Redesigning a nanobody against a tail terminator

The target was a tail terminator protein, possibly just one domain of it, and the binder was a nanobody of 121 residues.

Target sequence: MTNTPANAVTREAAWLTTFGDGLPALLKANGGPWDVIQAYMPRTPAAQKTQLYVLRRRWQTDRLSIGRRLPSYHFHLVAYWPIGATTTGTQIAETEQAAFDNALYLLVQRIEGFATDHSHGGRFLSVAEAPPTTVIDVEYGDPAHAISAGFLTATVTYTADDQDYTA

Starting nanobody: QVQLQESGGGLVQAGGSLRLSCAASGRTSSIFMTGWFRQAPGKEREFVAAIDLDIDKTNYADSVKGRFTISRDNAKNTVYLQMNSLKPEDTAVYYCAALGLTDNYSFYAYWGQGTQVTVSS

In silico complex, binder last:
């Protein structure tokens, strides 16, 4: 199946929700920490939910030959973690920050394909694999802003490489 | 919404076979993955088998590989789990689970109510 920029986002988001592949489950319904995993960002984030939105920041294509392209998709995942997501009746900033760290760690473990499937179930040629230069980057939002916004935030960036044939 | 109904559970002797069915109704065209889990008394729910409809791929837990086969019938919106060479350790409630995409790009998991499989020595 050939990816386009739009279906690449949807297919990666779908893969993040799958189970039974030996990788950490992410959806809460499957035992993970995320209430919402969604392709593209909604106009307004859901209230009181741990949320993961899959975007692409950039995509590009290299020409290998006349009939062959090597597309790359730079995924940009946006994470929202509500203050009080894990604590009952009390918002403890340190506890929520630690819970957020753990949830992001599971996400990174899944993206890396720890059990050797770097194709994300065959959706791409290779995802987050080509060291030494390809890394999964996790950048946290400003904690001071989190108090006024009600969410801890982070972005996770990585690249999926693919292969496309044109006639 | 999607509703899932399991069937085919029962009592069987060790070495026997059963076929479980998971019939889906509702917005079934949005389903891209279906699988089976099981839970024995006093144990955590565990993965058994899955079929990813988007890439046409199956996966199995190591404990059932070679004995269980997951398959589908798209005309009936039904996924099957063929269980052969059953062992007492396979005794559990078996749950069907499905992943679906909604109109707003959200992904939801749906679960059936379970069907009991009992394997006697």
């Amino acid at each position: 199946m050939t990816n386009t920029p739009a279906n690449a986002v949807t297919r990666e988001a779908a893969w993040l929700t799958t189970f039974g592949d030996g990788l950490p489950a992410l959806l809460k319904a499957n035992g993970g920490p995320w209430d919402v995993i969604q392709a593209y960002m909604p106009r307004t984030p859901a209230a009181q939910k741990t949320q993961l939105y899959v975007l692409r920041r950039r995509w590009q294509t290299d020409r290998l030959s006349i009939g062959r392209r090597l597309p790359s998709y730079h995924f940009h995942l946006v994470a929202y973690w509500p203050i009080g997501a894990t604590t009952t009746g009390t918002q403890i900033a340190e506890t929520e920050q630690a819970a957020f760290d753990n949830a992001l760690y599971l996400l990174v473990q899944r993206i890396e394909g720890f059990a050797t499937d770097h194709s994300h179930g065959g959706r791409f040629l290779s995802v987050a694999e080509a060291p030494p230069t390809t890394v999964i980057d996790v950048e946290y939002g400003d904690p001071a802003h989190a108090i006024s916004a009600g969410f801890l935030t982070a972005t996770v960036t990585y690249t999926a490489d693919d292969q496309d044939y044109t006639a | 919404q999607v509703q899932l109904q399991e069937s085919g559970g029962g009592l069987v002797q060790a070495g026997g076979s059963l076929r479980l069915s998971c019939a889906a109704s509702g917005r079934t065209s949005s389903i891209f993955m279906t699988g089976w889990f099981r839970q024995a008394p006093g144990k955590e729910r565990e993965f058994v088998a899955a079929i990813d409809l988007d890439i046409d791929k199956t996966n199995y837990a190591d404990s059932v590989k070679g004995r269980f086969t997951i398959s589908r019938d798209n005309a009936k919106n039904t996924v099957y789990l063929q269980m052969n060479s059953l062992k007492p350790e396979d005794t559990a409630v078996y749950y069907c689970a499905a992943l679906g995409l909604t109109d707003n790009y959200s992904f939801y998991a749906y679960w059936g109510q379970g069907t009991q499989v009992t394997v006697s020595s």

The target's site included a helix spanning Thr10 to Thr17, a loop containing Thr18, Phe19 and Gly20, a strand from Val36 to Ala39, and another loop bearing Asp117 and Arg123. Numbering is sequential along each chain and follows no antibody scheme.

All structures and binding effects described here were computed, and none was measured. Each mutant carried one or two swaps, chosen by a script and made in the best design so far, called the parent sequence.

Benchmarked against the starting nanobody, the I55V/L101F mutant ranked higher for predicted binding. In CDR2, Ile55 had rested on the target's Gly121, and the smaller valine lay against Gly122 as well. In CDR3, Leu101 had grazed the target's Thr10, while phenylalanine found no steady contact. A shorter side chain may have fitted the glycine loop better, though this mutant alone could not separate the swaps. Both were carried forward.

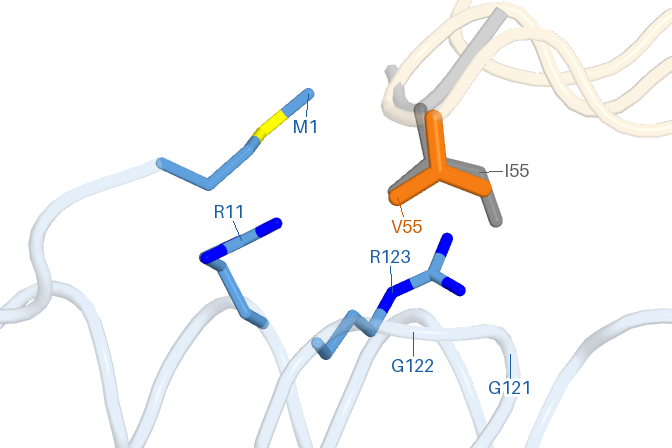
The I55V swap, with the old side chain in gray, the new one in orange, and target residues including Gly121, Gly122 and Arg123 in blue. The close-ups each come from a single predicted structure, whose polar contacts are dashed; some don't hold up in repeat predictions, and the text doesn't count them.

The model's output for the reversal V55I was greatly impaired binding. Valine had sat against the target's Gly121 and Gly122, but with isoleucine the nanobody could not be placed reliably. Valine therefore mattered, at least alongside the binder's Phe101, although the contacts did not explain so large a loss. The parent sequence stayed.

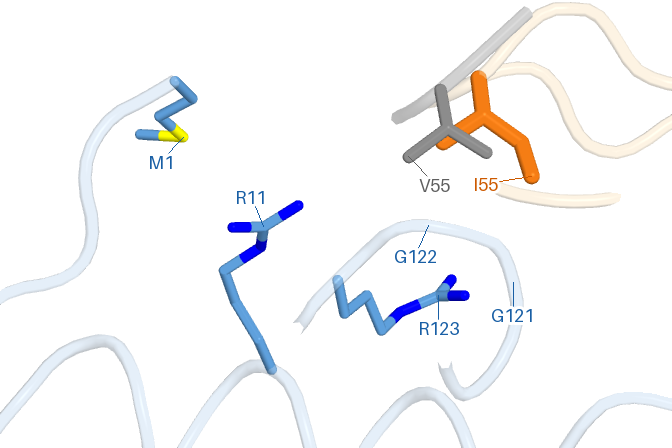
The V55I swap near the target's Gly121, Gly122 and Arg123.

V55L/L99G was predicted to impair binding severely and was dropped. No trustworthy complex emerged. Leucine put a larger side chain beside the target's glycine loop, and glycine removed the CDR3 side chain that had covered the target's Thr17, Thr18 and Phe19. Either swap could have been responsible.

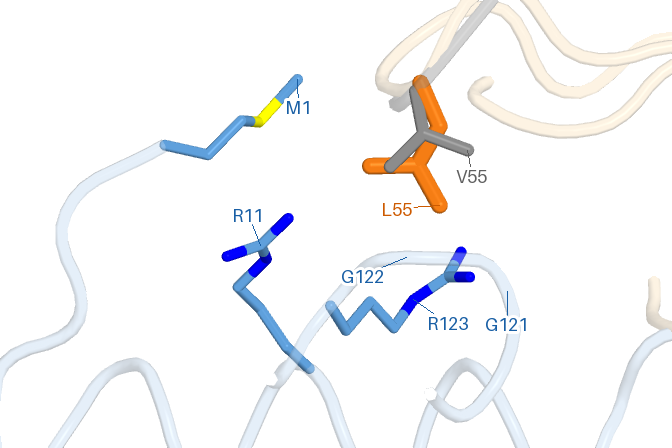
The V55L swap, with the mutant laid onto the parent's pose, near the target's Gly121, Gly122 and Arg123.

Compared with the parent sequence, D52Q/N59H ranked far lower for predicted binding and was discarded. The binder's Asp52 had formed a salt bridge with the target's Arg123, while its Asn59 had touched the target's Gly20 and Asp21, hydrogen bonding to the latter's backbone. The mutant's position was uncertain. Neutral glutamine cannot form a salt bridge, a plausible cost, but the histidine may also have contributed.

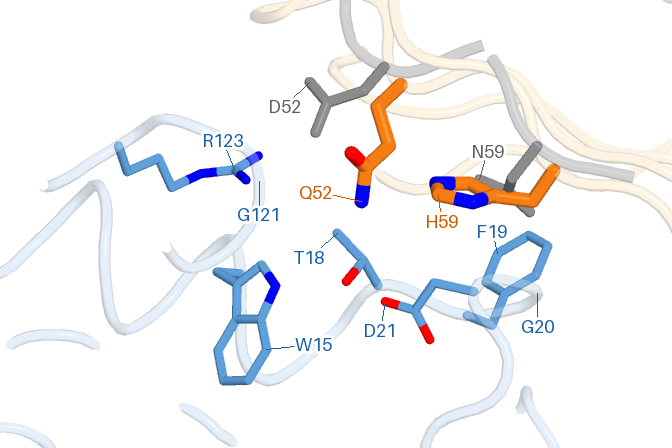
The D52Q/N59H swaps with the target's Gly20, Asp21 and Arg123.

For M33Q, the model indicated improved binding. Met33 in CDR1 had lain against the target's Thr18 and Phe19. Glutamine kept those contacts and added a hydrogen bond to the Phe19 backbone, suggesting that a similar length with a polar tip suited this loop. The binder's Phe32 also reached the target's Thr18, and its Phe107 the target's Ile37. This mutant became the parent sequence.

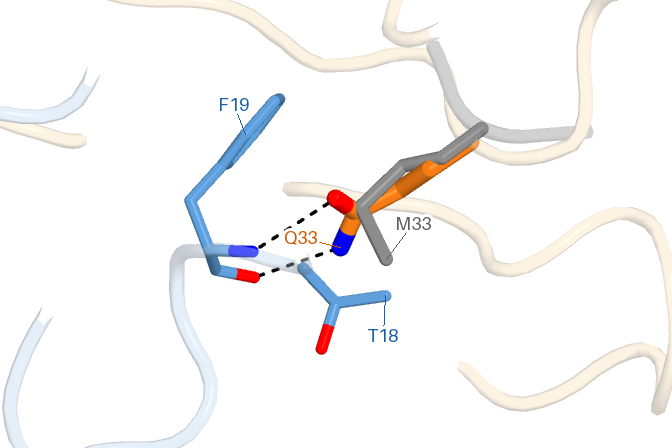
The M33Q swap beside the target's Thr18 and Phe19.

A50M/A97M was expected to weaken binding greatly and was not kept. Both binder alanines had bordered the target's Phe19, Ala97 only loosely. Both methionines pressed against it, and Met50 extended to the target's Gly20 and Asp21. The binder's Asn59 lost its packing against Asp21, though other contacts appeared. The space around Phe19 may have been overfilled, a reminder that extra contact need not mean a better fit.

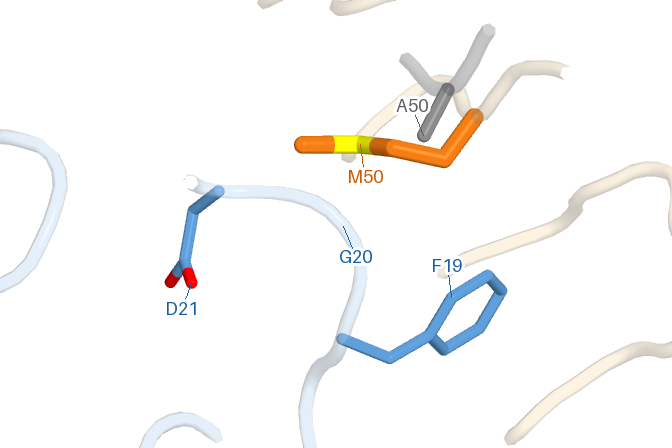
The A50M swap with the target's Phe19, Gly20 and Asp21.

Set against the parent sequence, D52Y ranked far lower for computed binding and was rejected. Tyrosine traded the salt bridge to the target's Arg123 for hydrogen bonds to the backbone of its Phe19, Gly20 and Asp21. The binder's Asp54 also lost its salt bridge to the target's Arg11, and the binder's Phe32 and Ala50 lost packing. The new hydrogen bonds apparently could not make up for the lost charge pairing and fit.

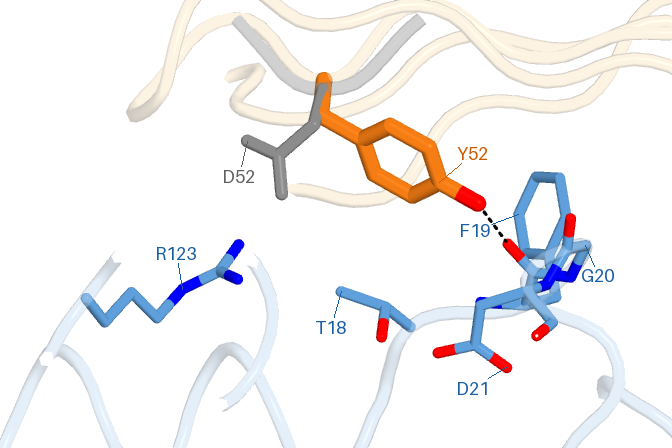
The D52Y swap with the target's Phe19, Gly20, Asp21 and Arg123.

The model's output for S106E/A109L was improved binding. In CDR3, Ser106 had hydrogen bonded to the target's Gln38, whereas the longer glutamate lay along Val36 and Gln38 of that strand. The binder's Ala109 had only brushed the target's Ala29 and Asn30, and leucine settled against the target's Phe19 and Ala29. Greater reach may have helped at either position, and both swaps entered the parent sequence.

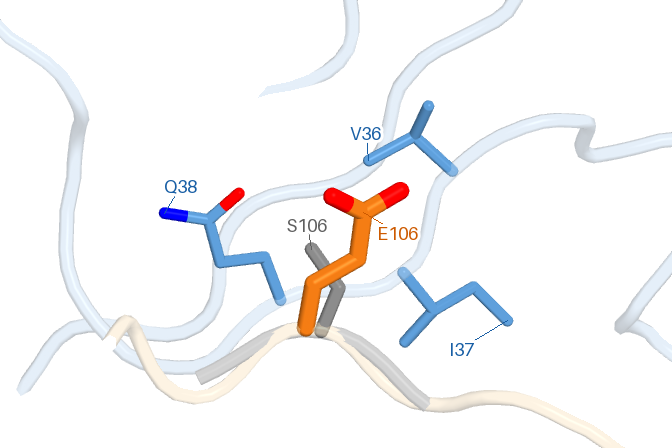
The S106E swap beside the target's Val36, Ile37 and Gln38.

Y105V was predicted to impair binding sharply and was set aside. The binder's Tyr105 had leaned on the target's Ala39 and Tyr40, with a main-chain hydrogen bond to Ala39. Valine merely skimmed the target's Gln38. The backbone bond between the binder's Phe107 and the target's Ile37 also disappeared, suggesting that tyrosine helped hold this stretch of CDR3 along the strand.

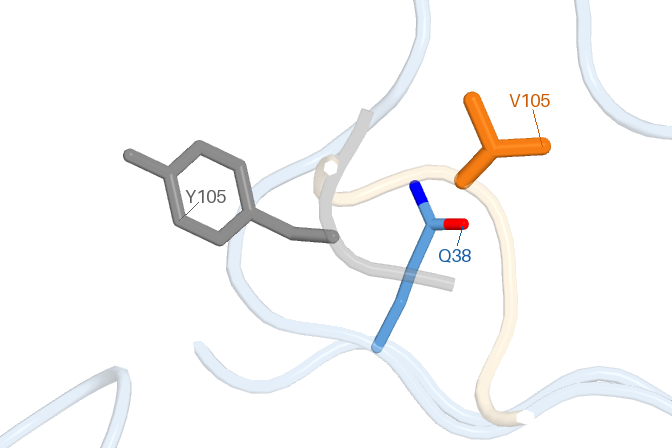
The Y105V swap, with the old binder laid onto the new pose, near the target's Gln38.

Benchmarked against the same parent sequence, Y105R ranked lower for predicted binding, so tyrosine stayed. Arginine likewise gave up the tyrosine's contacts for a faint touch on the target's Gln38, and the binder's Glu106 came away from the target's Val36 and Gln38. Since neither a short hydrophobic residue nor a long charged one substituted well, the aromatic ring probably mattered.

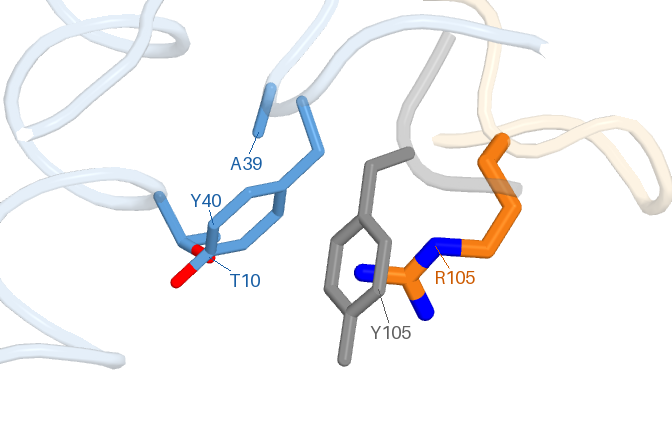
The Y105R swap with the target's Thr10, Ala39 and Tyr40.

For D52P/L99M, the model indicated greatly impaired binding, and neither swap was kept. It gave no dependable arrangement of the complex. Proline removed the charge facing the target's Arg123 and would constrain the CDR2 backbone, while methionine replaced a leucine resting on the target's Thr17 and Thr18. Their effects could not be separated.

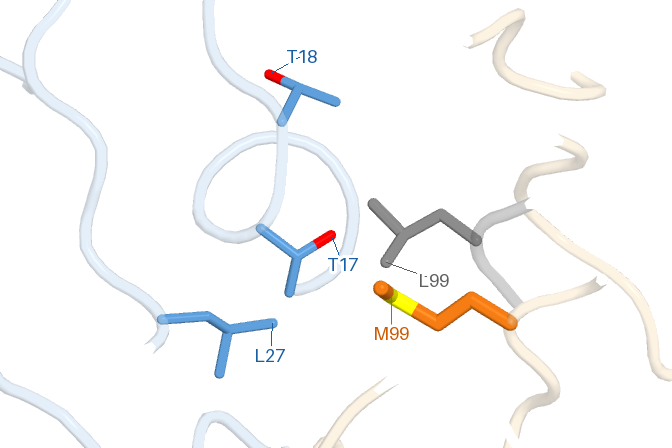
The L99M swap near the target's Thr17, Thr18 and Leu27.

F107V was expected to improve binding. The binder's Phe107 had spanned the target's Ala13, Ala14, Thr17, Ile37 and Gln38. Valine retained only the Thr17 contact and the backbone hydrogen bond to Ile37, and the binder's Asn104 and Leu109 also lost contacts. However, the binder's Phe101 now settled on the target's Ala13 and Ala14. Removing one ring seemed to make room for another on these small helix residues. This mutant became the parent sequence.

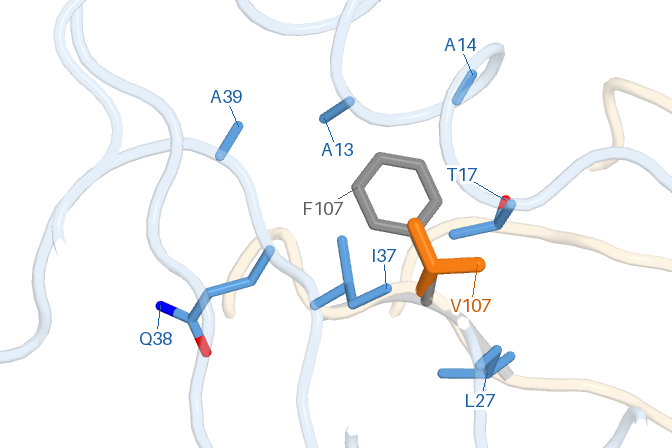
The F107V swap with the target's Ala13, Ala14, Thr17, Ile37 and Gln38.

Compared with that parent sequence, L109F ranked about equally for predicted binding. Phenylalanine preserved leucine's contacts with the target's Ala29 and Asn30 and also reached its Phe19. The position appeared to accept either hydrophobic side chain, and leucine was retained.

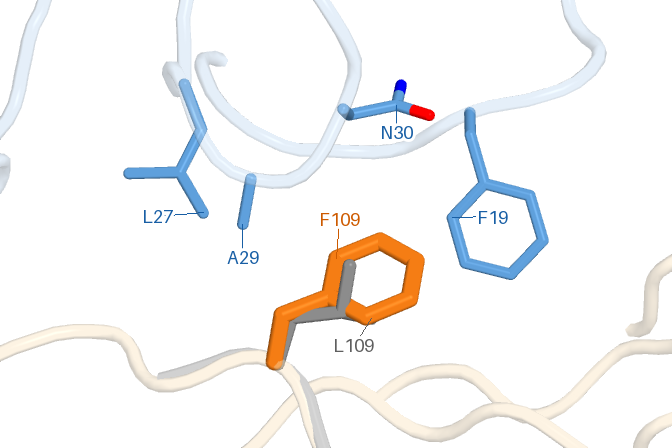
The L109F swap with the target's Phe19, Ala29 and Asn30.

The model's output for G35R/D54K was severely impaired binding, and the mutant was dropped. No convincing bound structure was found. The binder's Gly35 had lain just within reach of the target's Phe19, where arginine may not have fitted. Its Asp54 had formed salt bridges with the target's Arg11 and Arg123, which would tend to repel lysine. Either could explain the result.

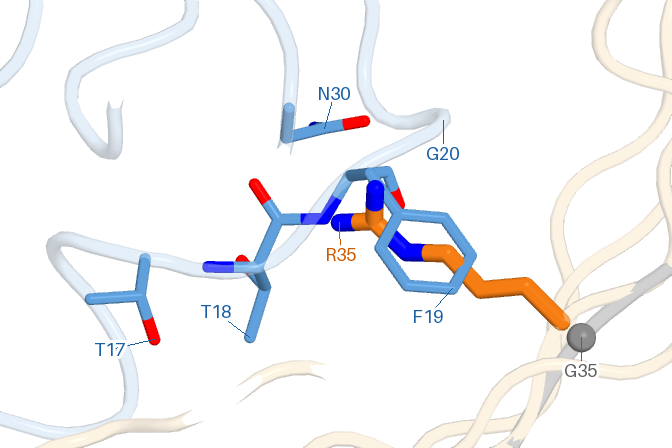
The G35R swap, with the mutant laid onto the parent's pose, near the target's Thr18, Phe19 and Gly20.

N104D was predicted to make little difference to binding. Asparagine and aspartate alike only grazed the target's Gln38 and Ala39, so the added charge presumably had little to act on. The parent sequence was unchanged.

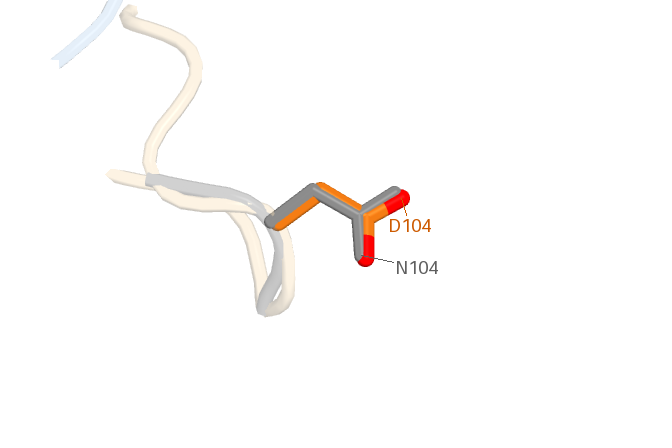
The N104D swap in the binder, with no target residue near enough to be drawn.

The best design overall carried M33Q/I55V/L101F/S106E/F107V/A109L. It ranked far above the starting nanobody for predicted binding, and its interface was modelled with confidence.

Final nanobody: QVQLQESGGGLVQAGGSLRLSCAASGRTSSIFQTGWFRQAPGKEREFVAAIDLDVDKTNYADSVKGRFTISRDNAKNTVYLQMNSLKPEDTAVYYCAALGFTDNYEVYLYWGQGTQVTVSS

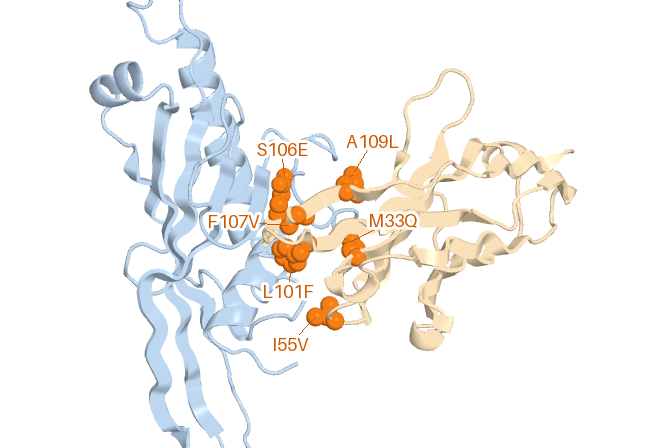
The whole final complex, with the target in pale blue, the binder in pale orange, and side chains that differ from the start as orange spheres.

The predictions favored a binder that enclosed the target's Phe19 with its own Phe37, Phe47, Ala50 and Leu99, while its Gln33 hydrogen bonded to the target's backbone. They favored complementary charges in CDR2, with Asp52 facing the target's Arg123, Asp54 its Arg11 and Arg123, and Lys57 its Asp117. In CDR3, they favored an aromatic Tyr105 and a compact Val107 making backbone bonds to the target's strand, Glu106 lying along it, Phe101 on the target's helix, and leucine or phenylalanine at 109. At binder position 55, valine was preferred to isoleucine.

The predictions argued against replacing the binder's Asp52 or Tyr105. On the less direct evidence of paired swaps, they also argued against bulky side chains at binder positions 35, 50 and 97, a positive charge at 54, and loss of the side chain at 99.